Reading an antibody interface with Holin, variant by variant

The target is Holin: MARHEWSRLYKTAAWRRLREYQLSLQPLCEFCLRTEDVTAADIVDHIKAHKGDLELFHDPSNLQSLCKHHHDSAKR

The starting antibody Fv is: VH: QVQLVQSGAEVKKPGASVKVSCKASGYTITDHTMHWVRQAPGQGLEWIGKINPKDGDTHFNQKFEDRATLTVDRSTSTVYMELSSLRSEDTAVYYCAKFPEGGLGYWGQGTTVTVSS VL: DIQMTQSPSSLSASVGDRVTITCRTSGNIQNLLAWYQQKPGKAPKLLIYNANSLADAVPSRFSGSGSGTDYTLTISSLQPEDFATYYCQHLYDVTKTFGGGTKVEIK

Computed backbone of the complex, before any changes:
């Protein structure tokens, strides 16, 4: 459903730079931090679903750092 | 003054289950993940798992995943750890503990669980 | 999962000695490491978090150092109340693994 429709966007140098930037700013899982738990972030995800909108996709303020557990359990 | 007060000592036979409680006071229980740690006699600390009391989300050390259950009663600010299919090697002191500050800064007093035939 | 090796498993020391305890990990844990002190019959006490940050009310003779995969707890001048068992713990993963412990004994 949504994910593989946009997989090309996640394979770009622009995305790799955004991901690296986000992890440099927030290296910890933001969902874990909500209950003062500490876990390293593994995945950069979009806060608001971009649905192919390139402005939302590349907006640094629309990124969050997550561990795999919270990424896999979060609904989109 | 954050306080974690655990239930009293338990003596169980192999194959039984044990349920240990951890009552929290001095903070809002749904704001903090609760961790569980055990220590067998003369042995080191062993992390069992954690529960987010707000939504009930859990994660366990793989060793315990099929035998351990964590639950919360928000109305009494109490987290429960249940361990089933007990064996003699489950004899240990069981602790609840929580952050803050990048480590487990607050600990319950411990609950001794003895499994003997 | 990240493996942890704490060494030594025990050591003997005298009051006033400088004591070092090490913790090695199988992968980079980004300084997400805590140190604990435990005395017999008591719950562990947090000493150090984030590898090198001193927890509240912990004496300044305790310090943490290291990065990546190698971390050290140092007690600069051992006091009588410091004879205890010490544990490291990584917090890098959702599974919060402890090291095997180091017992510090009176020589």
């Amino acid at each position: 459903m949504a994910r593989h429709e946009w997989s090309r966007l996640y394979k770009t140098a622009a995305w790799r730079r955004l991901r690296e930037y986000q992890l440099s700013l927030q290296p910890l899982c933001e969902f874990c931090l909500r209950t003062e738990d500490v876990t390293a972030a593994d995945i950069v995800d979009h806060i608001k679903a971009h649905k192919g909108d390139l402005e939302l996709f590349h907006d640094p303020s629309n990124l969050q750092s997550l561990c795999k557990h919270h990424h896999d359990s979060a609904k989109r | 003054q954050v306080q974690l007060v655990q239930s009293g000592a338990e003596v169980k036979k192999p194959g039984a289950s044990v349920k240990v409680s951890c009552k929290a006071s001095g903070y809002t229980i749904t704001d903090h993940t609760m961790h569980w740690v055990r220590q067998a006699p003369g042995q080191g600390l062993e992390w069992i798992g954690k529960i987010n009391p707000k939504d009930g989300d859990t994660h366990f050390n793989q060793k315990f995943e099929d035998r351990a259950t964590l639950t919360v009663d928000r109305s009494t600010s109490t987290v429960y750890m249940e361990l089933s299919s007990l064996r003699s090697e489950d004899t240990a002191v069981y602790y609840c503990a929580k952050f803050p500050e990048g480590g487990l800064g607050y600990w319950g007093q411990g609950t001794t669980v003895t499994v003997s035939s | 999962d990240i493996q942890m090796t704490q060494s030594p498993s025990s050591l003997s020391a005298s009051v006033g000695d400088r004591v070092t305890i090490t913790c090695r990990t199988s992968g980079n844990i980004q300084n997400l490491l805590a140190w604990y002190q435990q005395k017999p019959g008591k719950a562990p006490k947090l000493l150090i978090y984030n590898a090198n940050s001193l927890a509240d009310a912990v004496p300044s003779r305790f310090s943490g150092s290291g990065s990546g995969t190698d971390y050290t707890l140092t007690i600069s001048s051992l006091q009588p109340e410091d004879f205890a068992t010490y544990y490291c713990q990584h917090l890098y993963d959702v599974t919060k693994t402890f090291g095997g412990g180091t017992k510090v004994e009176i020589k």

Residues are numbered sequentially along each chain, not by an antibody numbering scheme. All structures here are computed, as is every verdict on whether a change strengthens, weakens or maintains binding; nothing is measured.

The site centers on Holin's stretch from Thr35 to Ala40, which runs out of a helix into a loop and includes the acidic Glu36 and Asp37. At the start, heavy-chain Thr33 hydrogen-bonds to Holin Thr35, and heavy-chain Lys50 forms a salt bridge with Holin Asp37. Light-chain Lys96 and Tyr92 hydrogen-bond farther along the loop. On the flanks, light-chain Leu32 meets Holin Leu28, and heavy-chain Asp57 meets Holin His69. Each variant is built on the running best and compared with it.

Variant 1. Q: What follows from changing heavy-chain proline 100 to arginine? A: The variant comes out far behind in the prediction. Pro100, in CDR-H3, only grazes Holin Glu36. Arginine might seem a natural partner for that acid, but the complex can no longer be modelled with confidence. Proline restricts the backbone, so it may be holding the loop in shape. The starting design remains the running best.

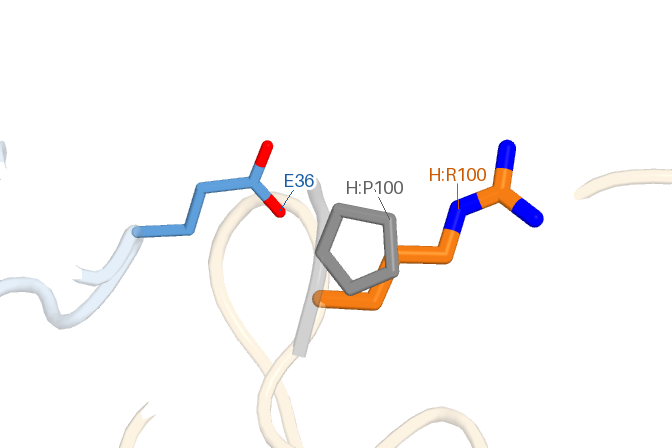
Heavy-chain proline 100 to arginine near Holin Glu36, with the old side chain gray, the new one orange and target residues blue. Only one of the repeated predictions is pictured each time, with dashes for its possible hydrogen bonds; a bond that most other predictions lack is treated as absent in the text.

Variant 2. Q: How does light-chain valine 94 to histidine fare? A: It is predicted to bind more tightly. Val94, in CDR-L3, hardly reaches Holin Thr39, Cys67 and His69, whereas histidine rests against Thr39 and Cys67. Elsewhere, heavy-chain His59 gains contact with Holin His69, and light-chain Leu32 with Holin Val38. The larger ring probably fills space that valine leaves open. This variant becomes the running best.

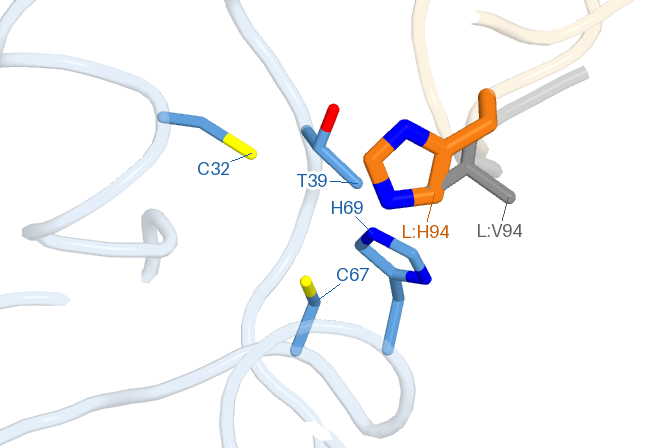
Light-chain valine 94 to histidine, with Holin Cys32, Thr39, Cys67 and His69.

Variant 3. Q: What does light-chain tyrosine 92 to isoleucine do? A: It is expected to reduce affinity. Both residues lie against Holin Ala40 and make a backbone-to-backbone hydrogen bond with it, so the contacts do not explain the loss. Possibly a branched, wholly nonpolar side chain is a poor neighbor for Holin's nearby Asp42. Tyrosine stays.

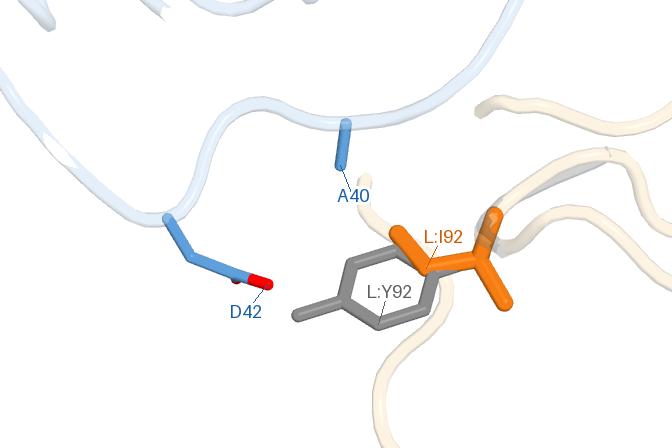
Light-chain tyrosine 92 to isoleucine, with Holin Ala40 and Asp42.

Variant 4. Q: What happens when heavy-chain phenylalanine 99 to tyrosine is paired with light-chain leucine 32 to threonine? A: The pair is computed to be strongly unfavorable. In the running best, heavy-chain Phe99 sits against Holin Asp37 and Val38, while light-chain Leu32 covers Holin Leu28, Val38 and Ala40. The variant has no reliable modelled arrangement. An added hydroxyl could crowd the first position, or threonine could be too short and polar for the nonpolar patch at the second, but the effects cannot be separated. Neither is kept.

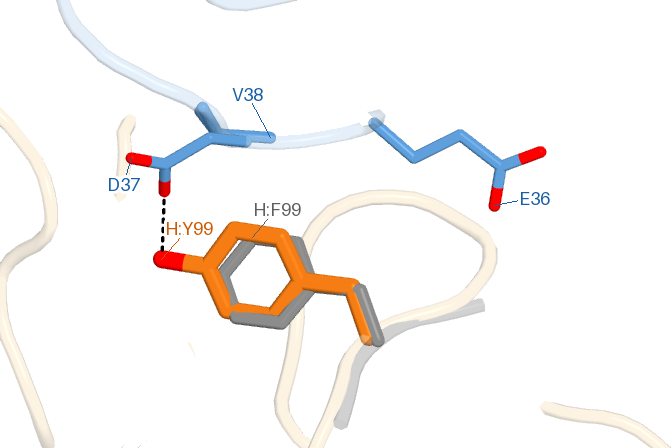
Heavy-chain phenylalanine 99 to tyrosine, with Holin Glu36, Asp37 and Val38.

Variant 5. Q: Where does light-chain tyrosine 92 to arginine leave the design? A: It comes out ahead in the prediction. Arginine preserves the backbone hydrogen bond and packing with Holin Ala40, and adds a salt bridge to Holin Asp42. That charge pairing, which neither tyrosine nor isoleucine can offer, is the likely source of the gain. Arg92 joins His94 in the light chain of the running best.

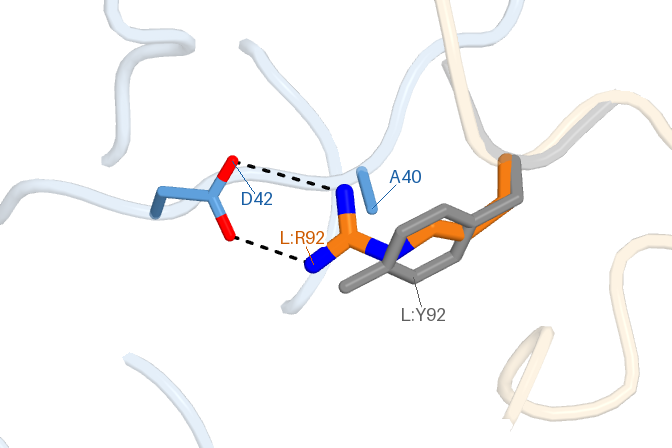
Light-chain tyrosine 92 to arginine, with Holin Ala40 and Asp42.

Variant 6. Q: What is the effect of heavy-chain aspartate 57 to valine together with light-chain leucine 32 to arginine? A: The variant is predicted to bind much more weakly, and its placement on Holin is uncertain. Valine cannot make the side-chain hydrogen bond that heavy-chain Asp57 forms with Holin His69. Arginine brings a charge to the position facing Holin's nonpolar Leu28, Val38 and Ala40. Either could be responsible, and both are dropped.

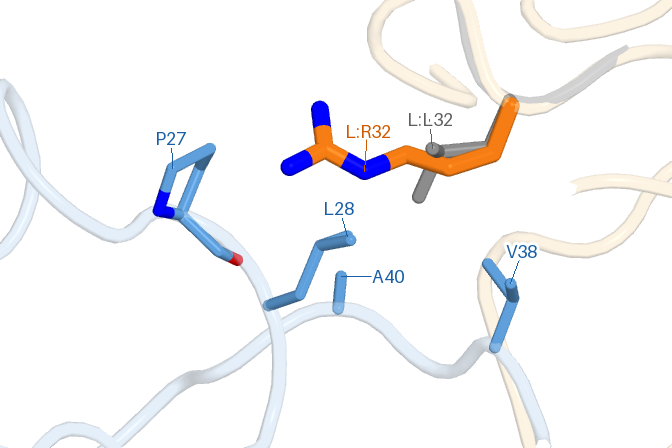
Light-chain leucine 32 to arginine, laid onto the earlier design's pose, with Holin Pro27, Leu28, Val38 and Ala40.

Variant 7. Q: How does the design respond to heavy-chain histidine 32 to phenylalanine? A: Predicted binding is about the same. In CDR-H1, either ring leans on Holin Glu36, which suggests that a flat surface serves here with or without histidine's nitrogens. The running best keeps histidine.

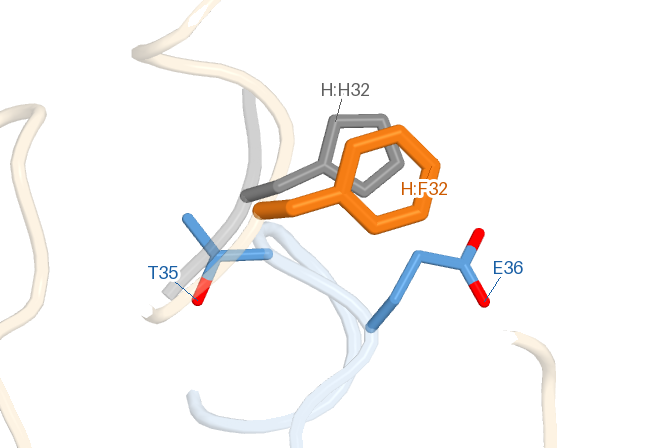
Heavy-chain histidine 32 to phenylalanine, with Holin Thr35 and Glu36.

Variant 8. Q: What comes of heavy-chain aspartate 57 to threonine? A: This substitution is expected to hurt. Asp57, in CDR-H2, hydrogen-bonds to Holin His69, while threonine only brushes it. A new hydrogen bond from heavy-chain His32 to Holin Glu36 apparently does not compensate. The carboxylate seems to have the reach and chemistry to suit the histidine, a reading that also fits the variant containing valine here. Aspartate stays.

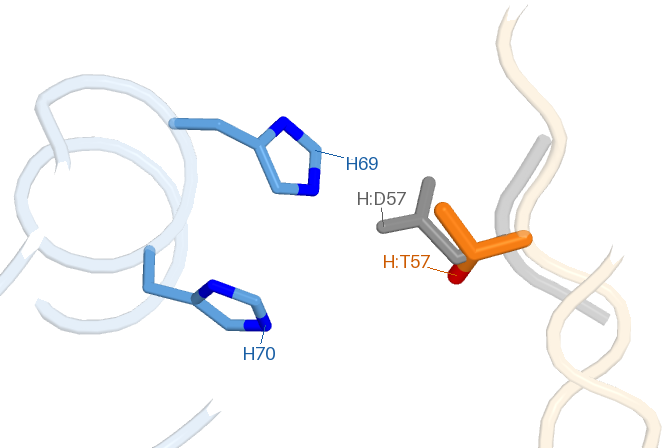
Heavy-chain aspartate 57 to threonine, with Holin His69 and His70.

Variant 9. Q: What about heavy-chain threonine 58 to alanine? A: The prediction hardly moves. Neither residue makes a lasting contact with Holin, so trimming the side chain probably removes nothing from the interface. The hydrogen bond between heavy-chain His32 and Holin Glu36 appears again, without evident benefit. The running best is unchanged.

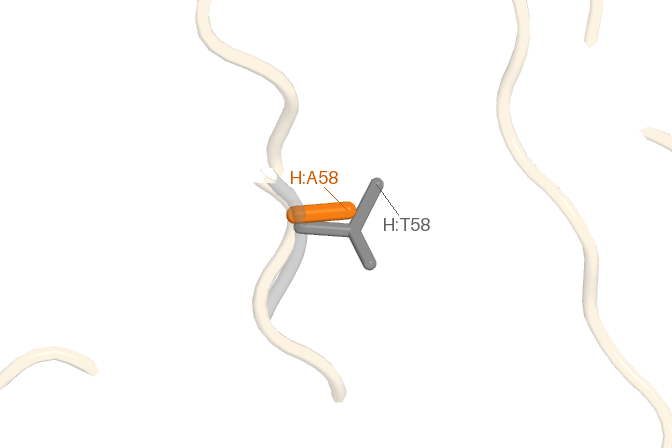
Heavy-chain threonine 58 to alanine, with no target residue near enough to draw.

Variant 10. Q: What results from heavy-chain glutamate 101 to aspartate? A: Affinity is expected to stay roughly level. Glu101, in CDR-H3, has only a glancing contact with Holin Glu36. Aspartate puts its negative charge near that acid, but any repulsion seems too small to matter. The substitution is not carried forward.

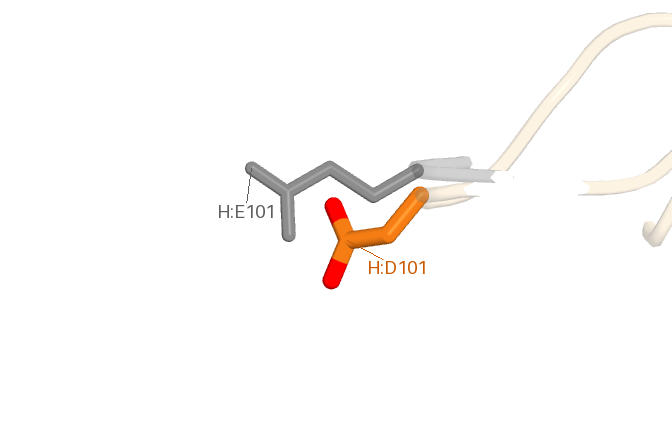
Heavy-chain glutamate 101 to aspartate, with no target residue near enough to draw.

Variant 11. Q: How do light-chain aspartate 93 to asparagine and light-chain histidine 94 to phenylalanine perform together? A: They draw about even with the running best in the prediction. Either residue at position 93 merely skims Holin Val38 and Thr39. Phe94 keeps histidine's contacts with Holin Thr39 and Cys67 and adds Cys32, His69 and His70, but heavy-chain His59 loses its contact with Holin His69. The gains and the loss may cancel, though the pairing leaves each substitution's share unknown. Neither is adopted.

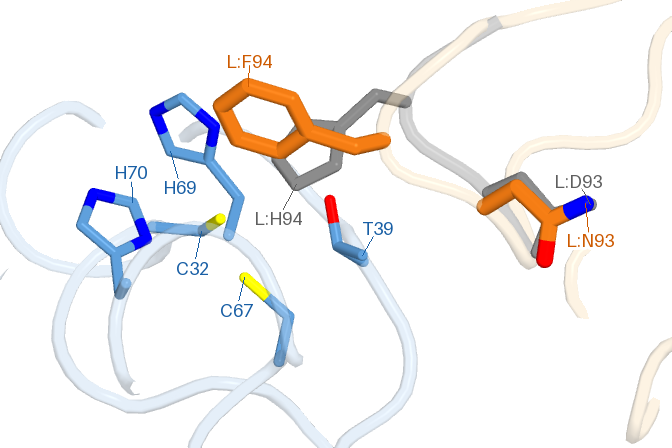
Light-chain histidine 94 to phenylalanine and aspartate 93 to asparagine, with Holin Cys32, Thr39, Cys67, His69 and His70.

Variant 12. Q: What happens with heavy-chain phenylalanine 99 to alanine plus light-chain leucine 91 to phenylalanine? A: The combination is expected to enhance affinity. Heavy-chain Phe99 lies against Holin Glu36, Asp37 and Val38, whereas alanine just grazes Glu36. Light-chain Leu91 scarcely meets Holin Val38 and Thr39, whereas phenylalanine settles onto Val38. Heavy-chain Thr33 also stops packing against Holin Asp37. In effect, the ring covering Val38 now comes from the other chain, perhaps with a better fit. Neither substitution is tested alone, so the credit belongs to the pair, and both enter the running best.

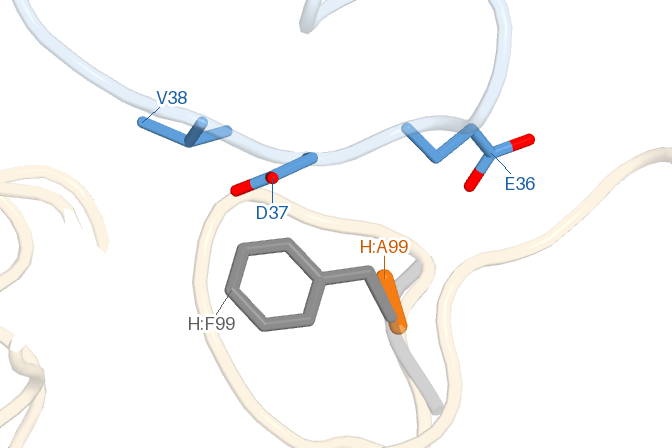
Heavy-chain phenylalanine 99 to alanine, with Holin Glu36, Asp37 and Val38.

Variant 13. Q: What does light-chain aspartate 93 to threonine bring? A: Computed binding is essentially unchanged. Both side chains make only marginal contact with Holin Thr39. Together with the asparagine variant, this suggests that the position does not need its charge. The running best retains aspartate.

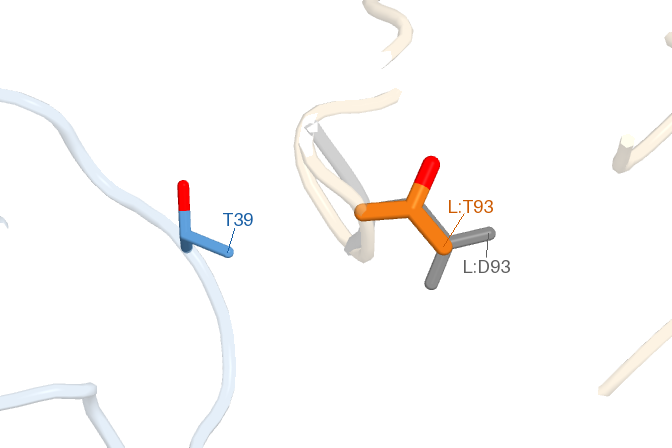
Light-chain aspartate 93 to threonine, with Holin Thr39.

Variant 14. Q: How does heavy-chain asparagine 52 to tyrosine turn out? A: It is expected to hurt badly. Asn52, in CDR-H2, only just reaches Holin Thr35. Tyrosine hydrogen-bonds to Holin Asp37 and presses against Asp37 and His70, so the contacts alone would suggest the opposite result. Asparagine may support the loop's shape, or a larger residue may fit only with strain. Asparagine stays.

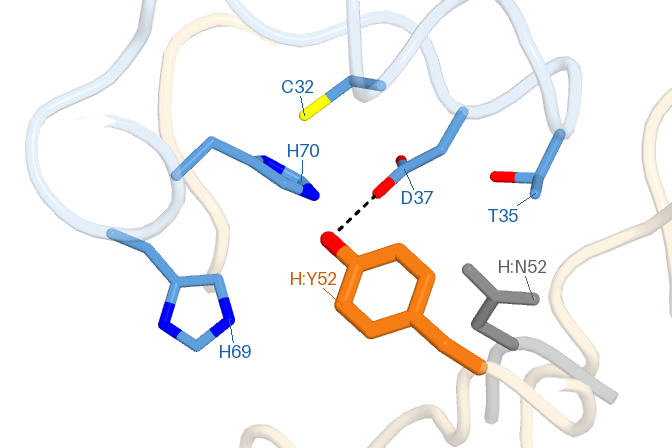
Heavy-chain asparagine 52 to tyrosine, with Holin Cys32, Thr35, Asp37, His69 and His70.

Variant 15. Q: What follows from heavy-chain alanine 99 to arginine? A: The substitution is computed to be unfavorable. Where alanine is almost out of reach of Holin Glu36, arginine hydrogen-bonds to its backbone and packs against Glu36 and Val38. It forms no salt bridge, however. Confining a charge without a partner, or crowding light-chain Phe91 at Holin Val38, may cost more than these contacts return. Alanine is retained.

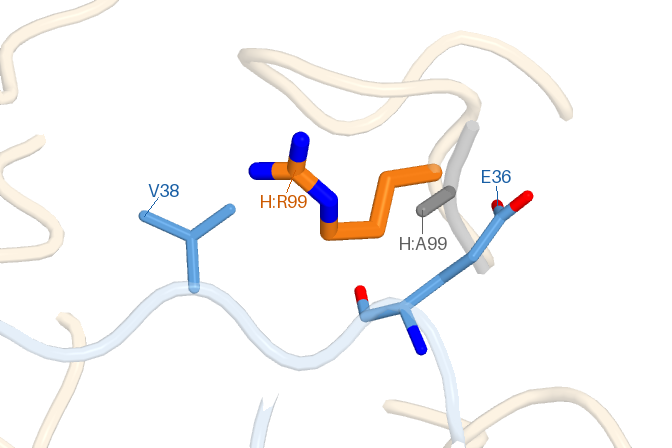
Heavy-chain alanine 99 to arginine, with Holin Glu36 and Val38.

Variant 16. Q: What is the outcome of heavy-chain asparagine 52 to leucine with light-chain lysine 96 to asparagine? A: The variant falls far behind in the prediction. Light-chain Lys96 forms a salt bridge with Holin Asp37 and hydrogen-bonds to Thr39 and the backbone of Val38; the shorter, neutral asparagine keeps none of this. Leucine trades a faint contact with Holin Thr35 for faint ones with His69 and His70. Heavy-chain Thr33 loses its hydrogen bonds to Holin Thr35, and heavy-chain Lys50 its packing against Asp37, although heavy-chain His32 gains a hydrogen bond to Glu36. Losing the lysine is a plausible cause, but replacing heavy-chain Asn52 is also costly in variant 14, so the blame cannot be assigned. Neither is kept.

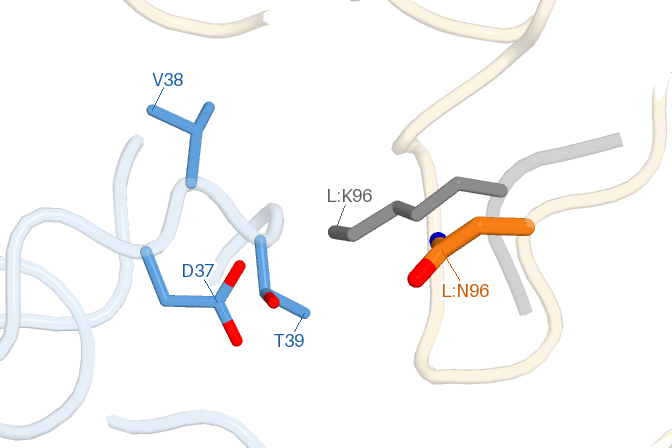
Light-chain lysine 96 to asparagine, with Holin Asp37, Val38 and Thr39.

The best design overall is variant 12: VH: QVQLVQSGAEVKKPGASVKVSCKASGYTITDHTMHWVRQAPGQGLEWIGKINPKDGDTHFNQKFEDRATLTVDRSTSTVYMELSSLRSEDTAVYYCAKAPEGGLGYWGQGTTVTVSS VL: DIQMTQSPSSLSASVGDRVTITCRTSGNIQNLLAWYQQKPGKAPKLLIYNANSLADAVPSRFSGSGSGTDYTLTISSLQPEDFATYYCQHFRDHTKTFGGGTKVEIK

It carries heavy-chain Ala99 and light-chain Phe91, Arg92 and His94. It comes out far ahead of the starting design in the prediction, and its interface is modelled with confidence.

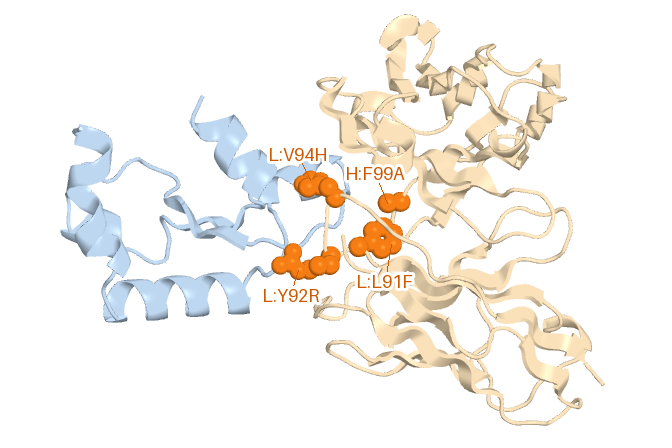
The whole final complex, with Holin pale blue, the antibody pale orange and side chains that differ from the start as orange spheres.

What does Holin want from a binder? The predictions favor positive charges that pair directly with its acids: heavy-chain Lys50 and light-chain Lys96 at Asp37, and light-chain Arg92 at Asp42. Hydrogen bonds line the same stretch, from heavy-chain Thr33 to Holin Thr35, and from light-chain Lys96 and Arg92 to Holin Val38, Thr39 and Ala40. Holin's Leu28, Val38 and Ala40 get nonpolar cover from light-chain Leu32 and Phe91, the latter paired with a small residue at heavy-chain 99. A ring is favored at light-chain 94, against Holin Thr39 and Cys67, and an aspartate at heavy-chain 57, which engages Holin His69 alongside heavy-chain His59.

Heavy-chain 32, 58 and 101 and light-chain 93 tolerate the substitutions tried. The predictions disfavor arginine at heavy-chain 99 or 100, isoleucine at light-chain 92, and the replacements tried for heavy-chain Asn52 and Asp57. They also caution against replacing light-chain Leu32 or Lys96, though that evidence comes only from paired substitutions. Extra contacts alone do not reliably improve predicted binding to this site.